Binding an antibody Fv to a MoaD/ThiS family protein

How does a binder cover greasy side chains without stranding the polar groups between them? This site on a MoaD/ThiS family protein from Thermoprotei mixes hydrophobic patches with charges, amides and exposed backbone, and a polar group that gives up its water generally needs a new partner. All the structures and binding effects we discuss are computed predictions, and none has been measured.

Here is the target: MNNFIKIKVRYLGSLSIEITSEEEYTFDQEISLRDLLKKLLERHEKLERVISSKGDLKPGYMMFINEIDYQLIGLDYVFKESSEIVIMPISHGGDI

Here is the starting Fv: VH: QVQLQESGPGLVKPSETLSLTCSISGVSVSDYALSWIRQSPGKGLEWIGYITRSETTYYNPSLKSRLTISVDTSKNQFSLKITSVTAADTAVYYCASYYYVDNKLYVYWGQGTPVTVSS VL: EIVLTQSPATLSVSPGGRASLSCRASQSNVRSFSWYQQKPGQAPRLVIYGSSRLATDISPRFSGSRSGTDFNLTISRMQSGDFAVYFCQQLYSGVFTFGQGTKLEIK

HC and LC mark the binder's heavy and light chains, and residues without either prefix belong to the target. Numbering is sequential along each chain.

1. LC Ser32 touches target Phe64 and hydrogen-bonds to the Glu67 backbone, while LC Tyr92 lies against Met62 and Ile90 and bonds to the Ser91 backbone. Could LC S32R with LC Y92K give a tighter hold? No, the predicted hold is far looser. No reliable pose emerges, so we can only suspect that long, charged side chains suit this partly greasy surface poorly.

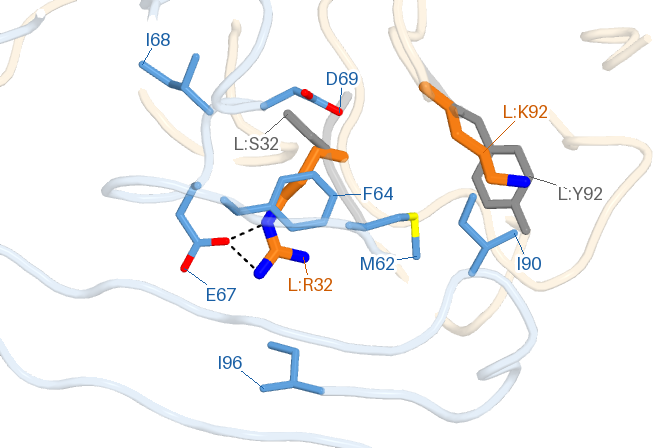
LC S32R and LC Y92K, old side chains gray and new ones orange, with target residues including Met62, Phe64, Glu67 and Ile90 in blue. Each close-up shows one of several predicted models, with close polar atoms joined by dashes; a bond that most other predictions lack is treated as absent in the text.

2. HC Arg53 grazes Ile73, and LC Arg53 rests on Asn66 and bonds to its backbone. What do HC R53I and LC R53L mean for binding? The prediction is reduced binding. The pose shifts: HC Ile53 meets Ile73 and the Leu72 backbone, LC Leu53 meets Glu67, and HC Ser54 bonds to Ile73. Those gains may not repay what is lost as HC Tyr100 leaves Tyr77 and LC Arg31 leaves Phe64.

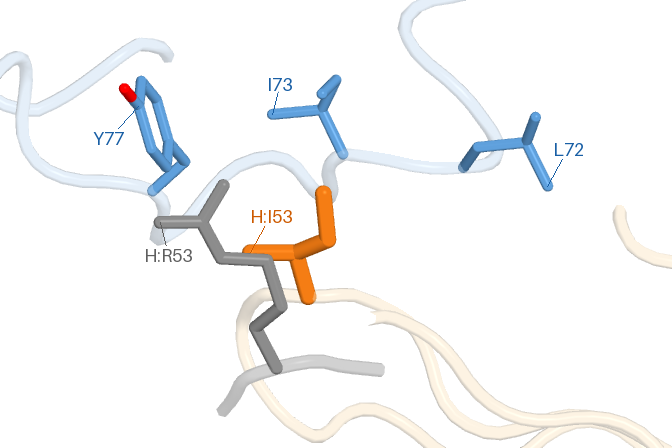
HC R53I beside target Leu72, Ile73 and Tyr77, with the old binder laid onto the new pose.

3. HC Thr52 brushes Gln71, LC Arg31 covers Phe64 and Met88 close to the like charge of Arg10, and LC Leu91 touches Asp69 and Leu72. Are HC T52I, LC R31Y and LC L91Y together harmful or helpful? Harmful, the prediction suggests. HC Ile52 and LC Tyr91 both engage Gln71, the latter with a hydrogen bond. But LC Tyr91 gives up Leu72, and LC Tyr31 keeps only Phe64, so lost hydrophobic contact may be the cost.

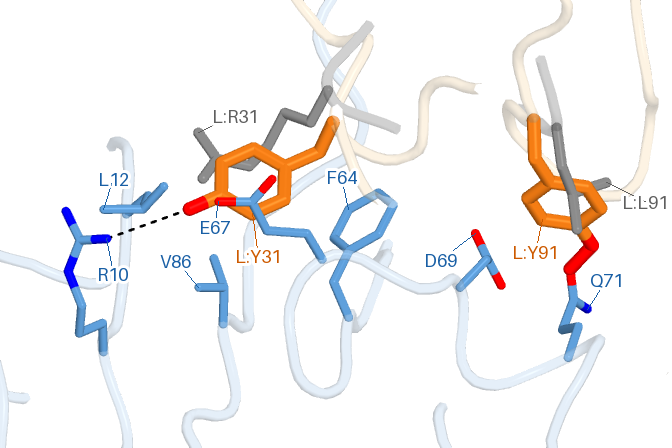
LC R31Y and LC L91Y with target Arg10, Phe64, Asp69 and Gln71.

4. LC Asn29 touches Ser91, and LC Ser93 just reaches Gln71 and Ile90. In which direction do LC N29D and LC S93D push binding? Upward, as computed, and this design becomes the running best. LC Asp29 meets Met88, LC Asp93 meets Ile90, and HC Asn103 gains a hydrogen bond to Glu81. Yet some Leu72 packing disappears, as does the bond from LC Ser32 to Glu67, so the contacts offer no clear explanation.

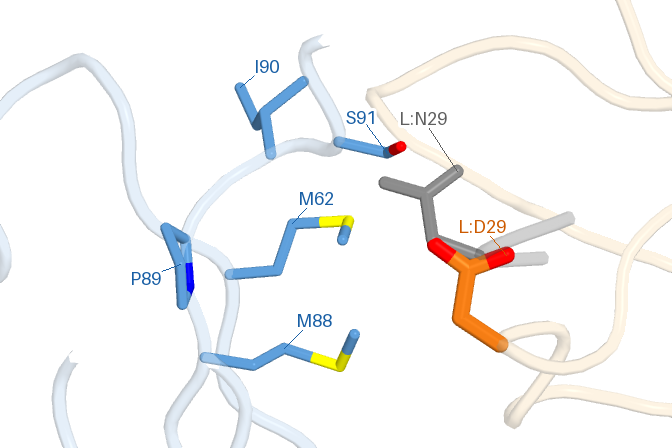
LC N29D with target Met88, Pro89, Ile90 and Ser91.

5. LC Ser32 now touches Phe64, LC Leu91 meets Asp69 and Leu72, and LC Tyr92 holds Met62 and the Ser91 backbone. Would LC S32L, L91Y and Y92A make the binder better? Probably not; the design is predicted to be much worse. It cannot be placed on the target with confidence. Enlarging two side chains while removing an aromatic ring may spoil the fit, though we cannot apportion the blame.

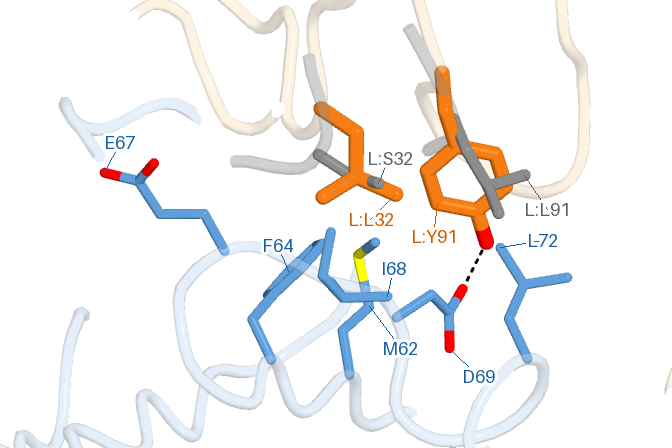
LC S32L and LC L91Y with target Phe64, Glu67, Asp69 and Leu72.

6. HC Leu105 lightly touches Ile68, and LC Arg53 lies against Asn66. Would HC L105V with LC R53G bind any differently from the running best? Yes, it is expected to bind far more weakly. There is no trustworthy pose to inspect. Both replacements shorten side chains, perhaps withdrawing support from the target loop that carries Asn66 and Ile68.

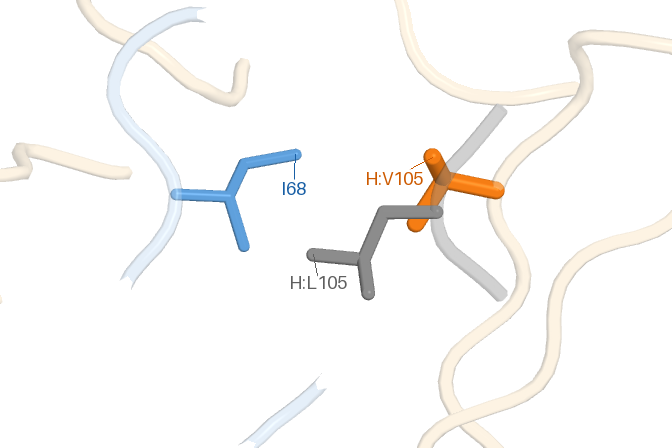
HC L105V beside target Ile68, with the variant laid onto the earlier design's pose.

7. HC Tyr32 and HC Val101 make no lasting contact with the target, while LC Ser32 touches Phe64. Could HC Y32H, HC V101E and LC S32T tighten the hold? Yes, the modelled hold is tighter, and we carry all three forward. HC His32 stays clear and HC Glu101 only grazes Tyr77, but LC Thr32 hydrogen-bonds to the backbone of Glu67 and Asp69. Threonine's branch may help aim its hydroxyl, although no design isolates that replacement.

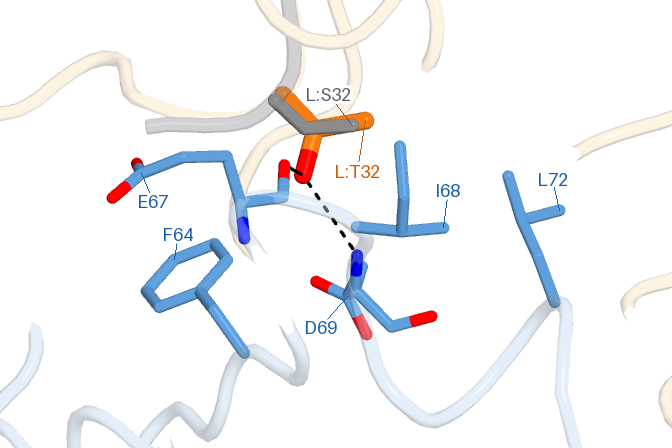
LC S32T with target Phe64, Glu67, Ile68 and Asp69.

8. HC Leu105 and LC Arg53 now brush Ile68 and Asn66 respectively, and LC Asp93 rests on Ile90. What follows from HC L105V, LC R53H and LC D93E? Greatly reduced binding is predicted, with no dependable pose. Design 6 also shortens HC Leu105 and replaces LC Arg53, so at least one of those residues may matter more than its light contact suggests.

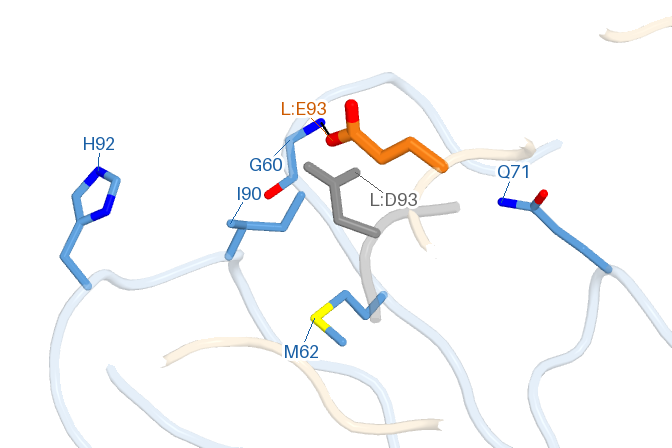
LC D93E with target Met62, Gln71, Ile90 and His92.

9. HC Asp102 sits near the like charge of Glu81. LC Arg31 sits near Arg10, touches Phe64 and Val86, and forms a salt bridge with Glu67. Do HC D102N and LC R31Y harm or help? Apparently they harm predicted binding. HC Asn102 skims Glu81, LC Tyr31 retains only Phe64, and LC Thr32 loses its bond to Asp69. Relieving repulsion seems not to make up for the lost bridge, bond and packing.

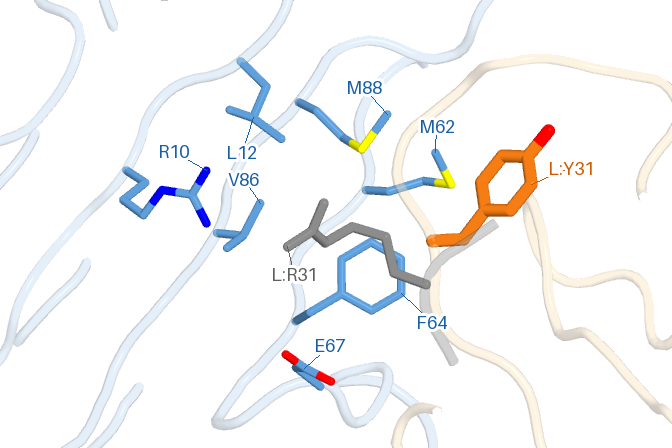
LC R31Y with target Arg10, Phe64, Glu67 and Val86.

10. HC Asp102 still faces Glu81, and LC Phe96 hardly reaches Leu72. Which way do HC D102Y and LC F96W move binding? Downward, in the prediction. HC Tyr102 lies against Lys80, and LC Trp96 makes fuller contact with Leu72. These contacts do not explain the decline, and they caution us against equating more contact with a better fit.

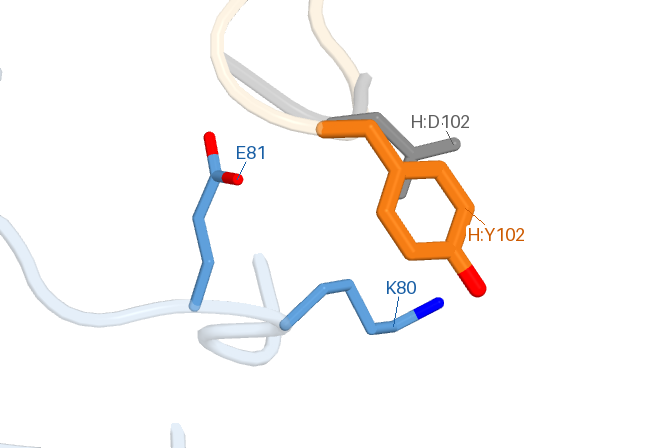
HC D102Y with target Lys80 and Glu81.

11. Neither HC Lys104 nor LC Gly94 touches the target consistently in the running best. Would HC K104R and LC G94N improve the binder? Probably, yes; predicted binding rises, and both join the running best. HC Arg104 makes no steady contact, but LC Asn94 hydrogen-bonds to Gln71. HC Tyr58 releases that glutamine, HC Arg53 bonds to it backbone to backbone, and HC Tyr50 and HC Arg53 close onto Leu72. The pair may seat the binder better around this helix.

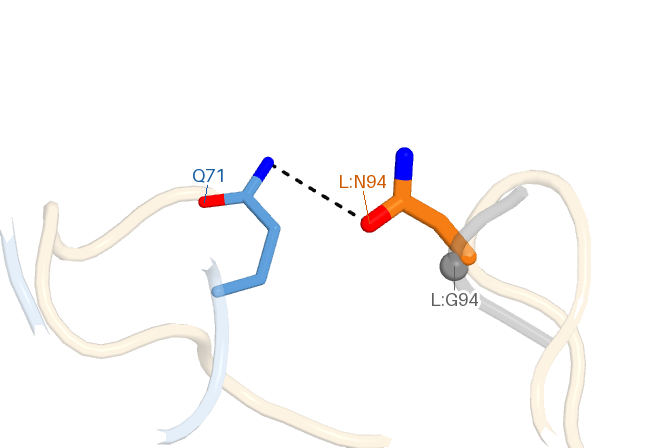
LC G94N with target Gln71.

12. LC Thr32 touches Glu67 and bonds to its backbone, and LC Leu91 meets Asp69 and Leu72. Would LC T32V with LC L91F bind differently from the running best? Yes, much more weakly, as modelled. LC Val32 touches Phe64 instead, and LC Phe91 adds Gln71, while HC Tyr50 and HC Arg53 leave Leu72. Valine has threonine's shape without its hydroxyl, so the missing bond may matter, as may crowding by the new ring.

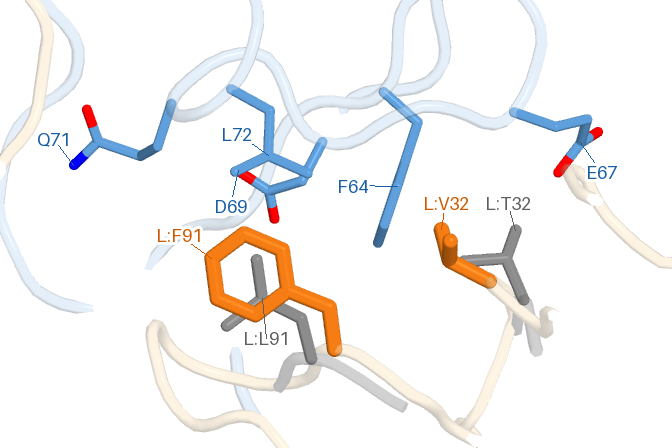
LC T32V and LC L91F with target Phe64, Glu67, Asp69, Gln71 and Leu72.

13. HC Tyr100 bonds to Asn66 and nestles among Ile68, Ile73 and Tyr77. LC Arg31 spans Phe64, Val86 and Met88 and pairs with Glu67. Could HC Y100R and LC R31L give a firmer hold? No, the computed hold is far looser, and no convincing pose remains. Each original residue combines packing with a polar partnership, which the replacements probably cannot reproduce.

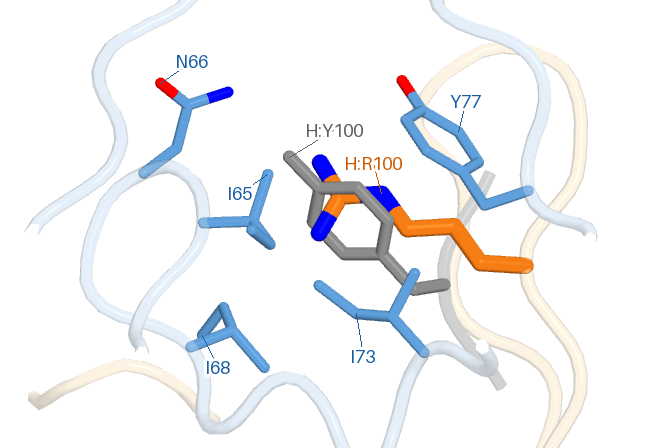
HC Y100R with target Asn66, Ile68, Ile73 and Tyr77.

14. LC Asp29 now only skims Met88, Pro89 and Ser91, while LC Asn94 bonds to Gln71. How would we sum up LC D29S with LC N94T? Predicted binding is sharply reduced. LC Ser29 grazes Ser91, LC Thr94 brushes Gln71 without bonding, and the helix contacts gained in design 11 vanish. Threonine may lack the reach of asparagine's amide, though the loss of LC Asp29 could also contribute.

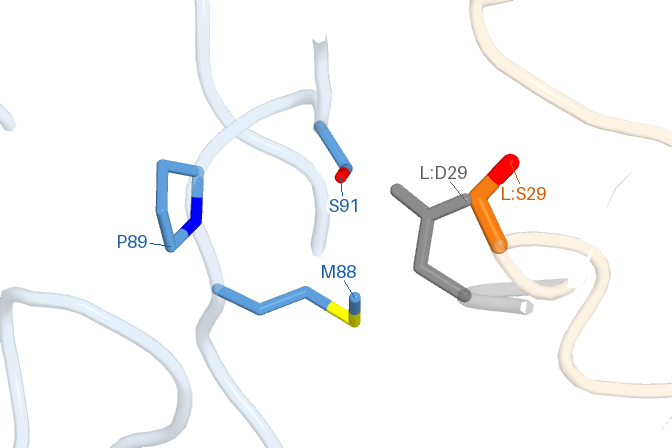
LC D29S with target Met88, Pro89 and Ser91.

15. HC Leu105 rests on Ile68, LC Phe96 grazes Leu72, and LC Arg31 covers its hydrophobic patch near Arg10 and Glu67. Are HC L105W, LC R31E and LC F96M harmful or helpful? Harmful, by the prediction. HC Trp105 and LC Met96 both reach Leu72, but HC Arg53 loses contacts along the helix. LC Glu31 keeps Phe64 and faces Glu67 with a like charge, probably turning an attraction into a repulsion.

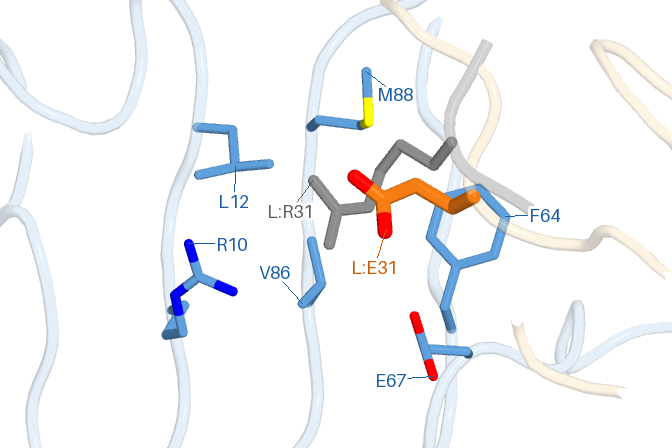
LC R31E with target Arg10, Phe64, Glu67, Val86 and Met88.

16. HC Tyr98 lies against Leu72, and HC Tyr100 holds Asn66, Ile68, Ile73 and Tyr77. Where do HC Y98F and HC Y100N push binding? The predicted direction is downward. HC Phe98 preserves its contact, but HC Asn100 keeps only Ile73, and HC Arg53 trades helix contacts for a salt bridge with Asp76. As in design 13, losing the broad ring of HC Tyr100 is a plausible cause.

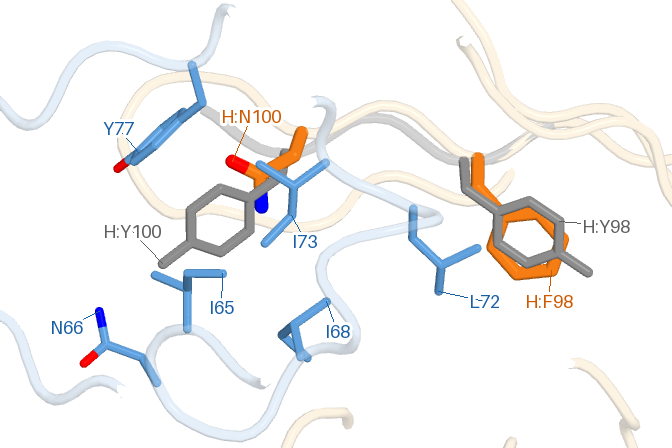
HC Y100N and HC Y98F with target Asn66, Ile68, Leu72, Ile73 and Tyr77.

The best overall is design 11, predicted to bind far better than the start. It carries HC Y32H, V101E and K104R together with LC N29D, S32T, S93D and G94N.

Here is its sequence: VH: QVQLQESGPGLVKPSETLSLTCSISGVSVSDHALSWIRQSPGKGLEWIGYITRSETTYYNPSLKSRLTISVDTSKNQFSLKITSVTAADTAVYYCASYYYEDNRLYVYWGQGTPVTVSS VL: EIVLTQSPATLSVSPGGRASLSCRASQSDVRTFSWYQQKPGQAPRLVIYGSSRLATDISPRFSGSRSGTDFNLTISRMQSGDFAVYFCQQLYDNVFTFGQGTKLEIK

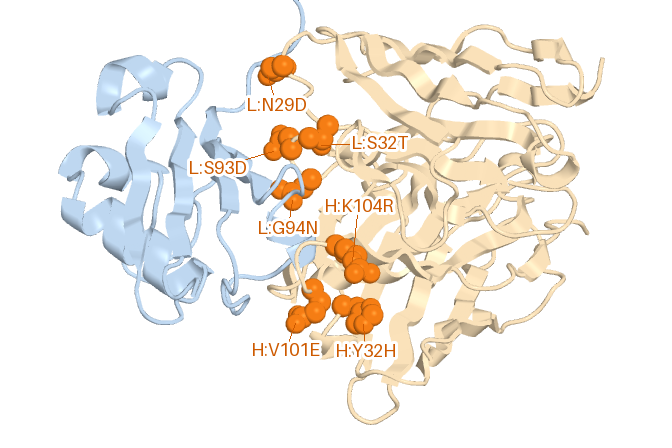
The whole final complex, target pale blue and binder pale orange, with side chains that differ from the start as orange spheres.

So what does this target want? Because the replacements come in groups, each preference is an inference. The predictions favor side chains that do hydrophobic and polar work at once: HC Tyr100 across Ile68, Ile73 and Tyr77 with a bond to Asn66, LC Tyr92 across Met62 and Ile90 with a bond to the Ser91 backbone, and LC Arg31 across Phe64, Val86 and Met88 with a bridge to Glu67, despite nearby Arg10.

Around these, they favor a small hydroxyl-bearing residue, LC Thr32, for the Glu67 backbone, an amide, LC Asn94, for Gln71, and aspartates at LC positions 29 and 93. They also favor keeping HC Leu105 on Ile68, LC Leu91 on Leu72, HC Arg53 along the helix and LC Arg53 at Asn66. They disfavor extra bulk at LC positions 32 and 91, shortening the side chains around Asn66 and Ile68, and removing a like-charge contact at the price of a salt bridge and its accompanying packing.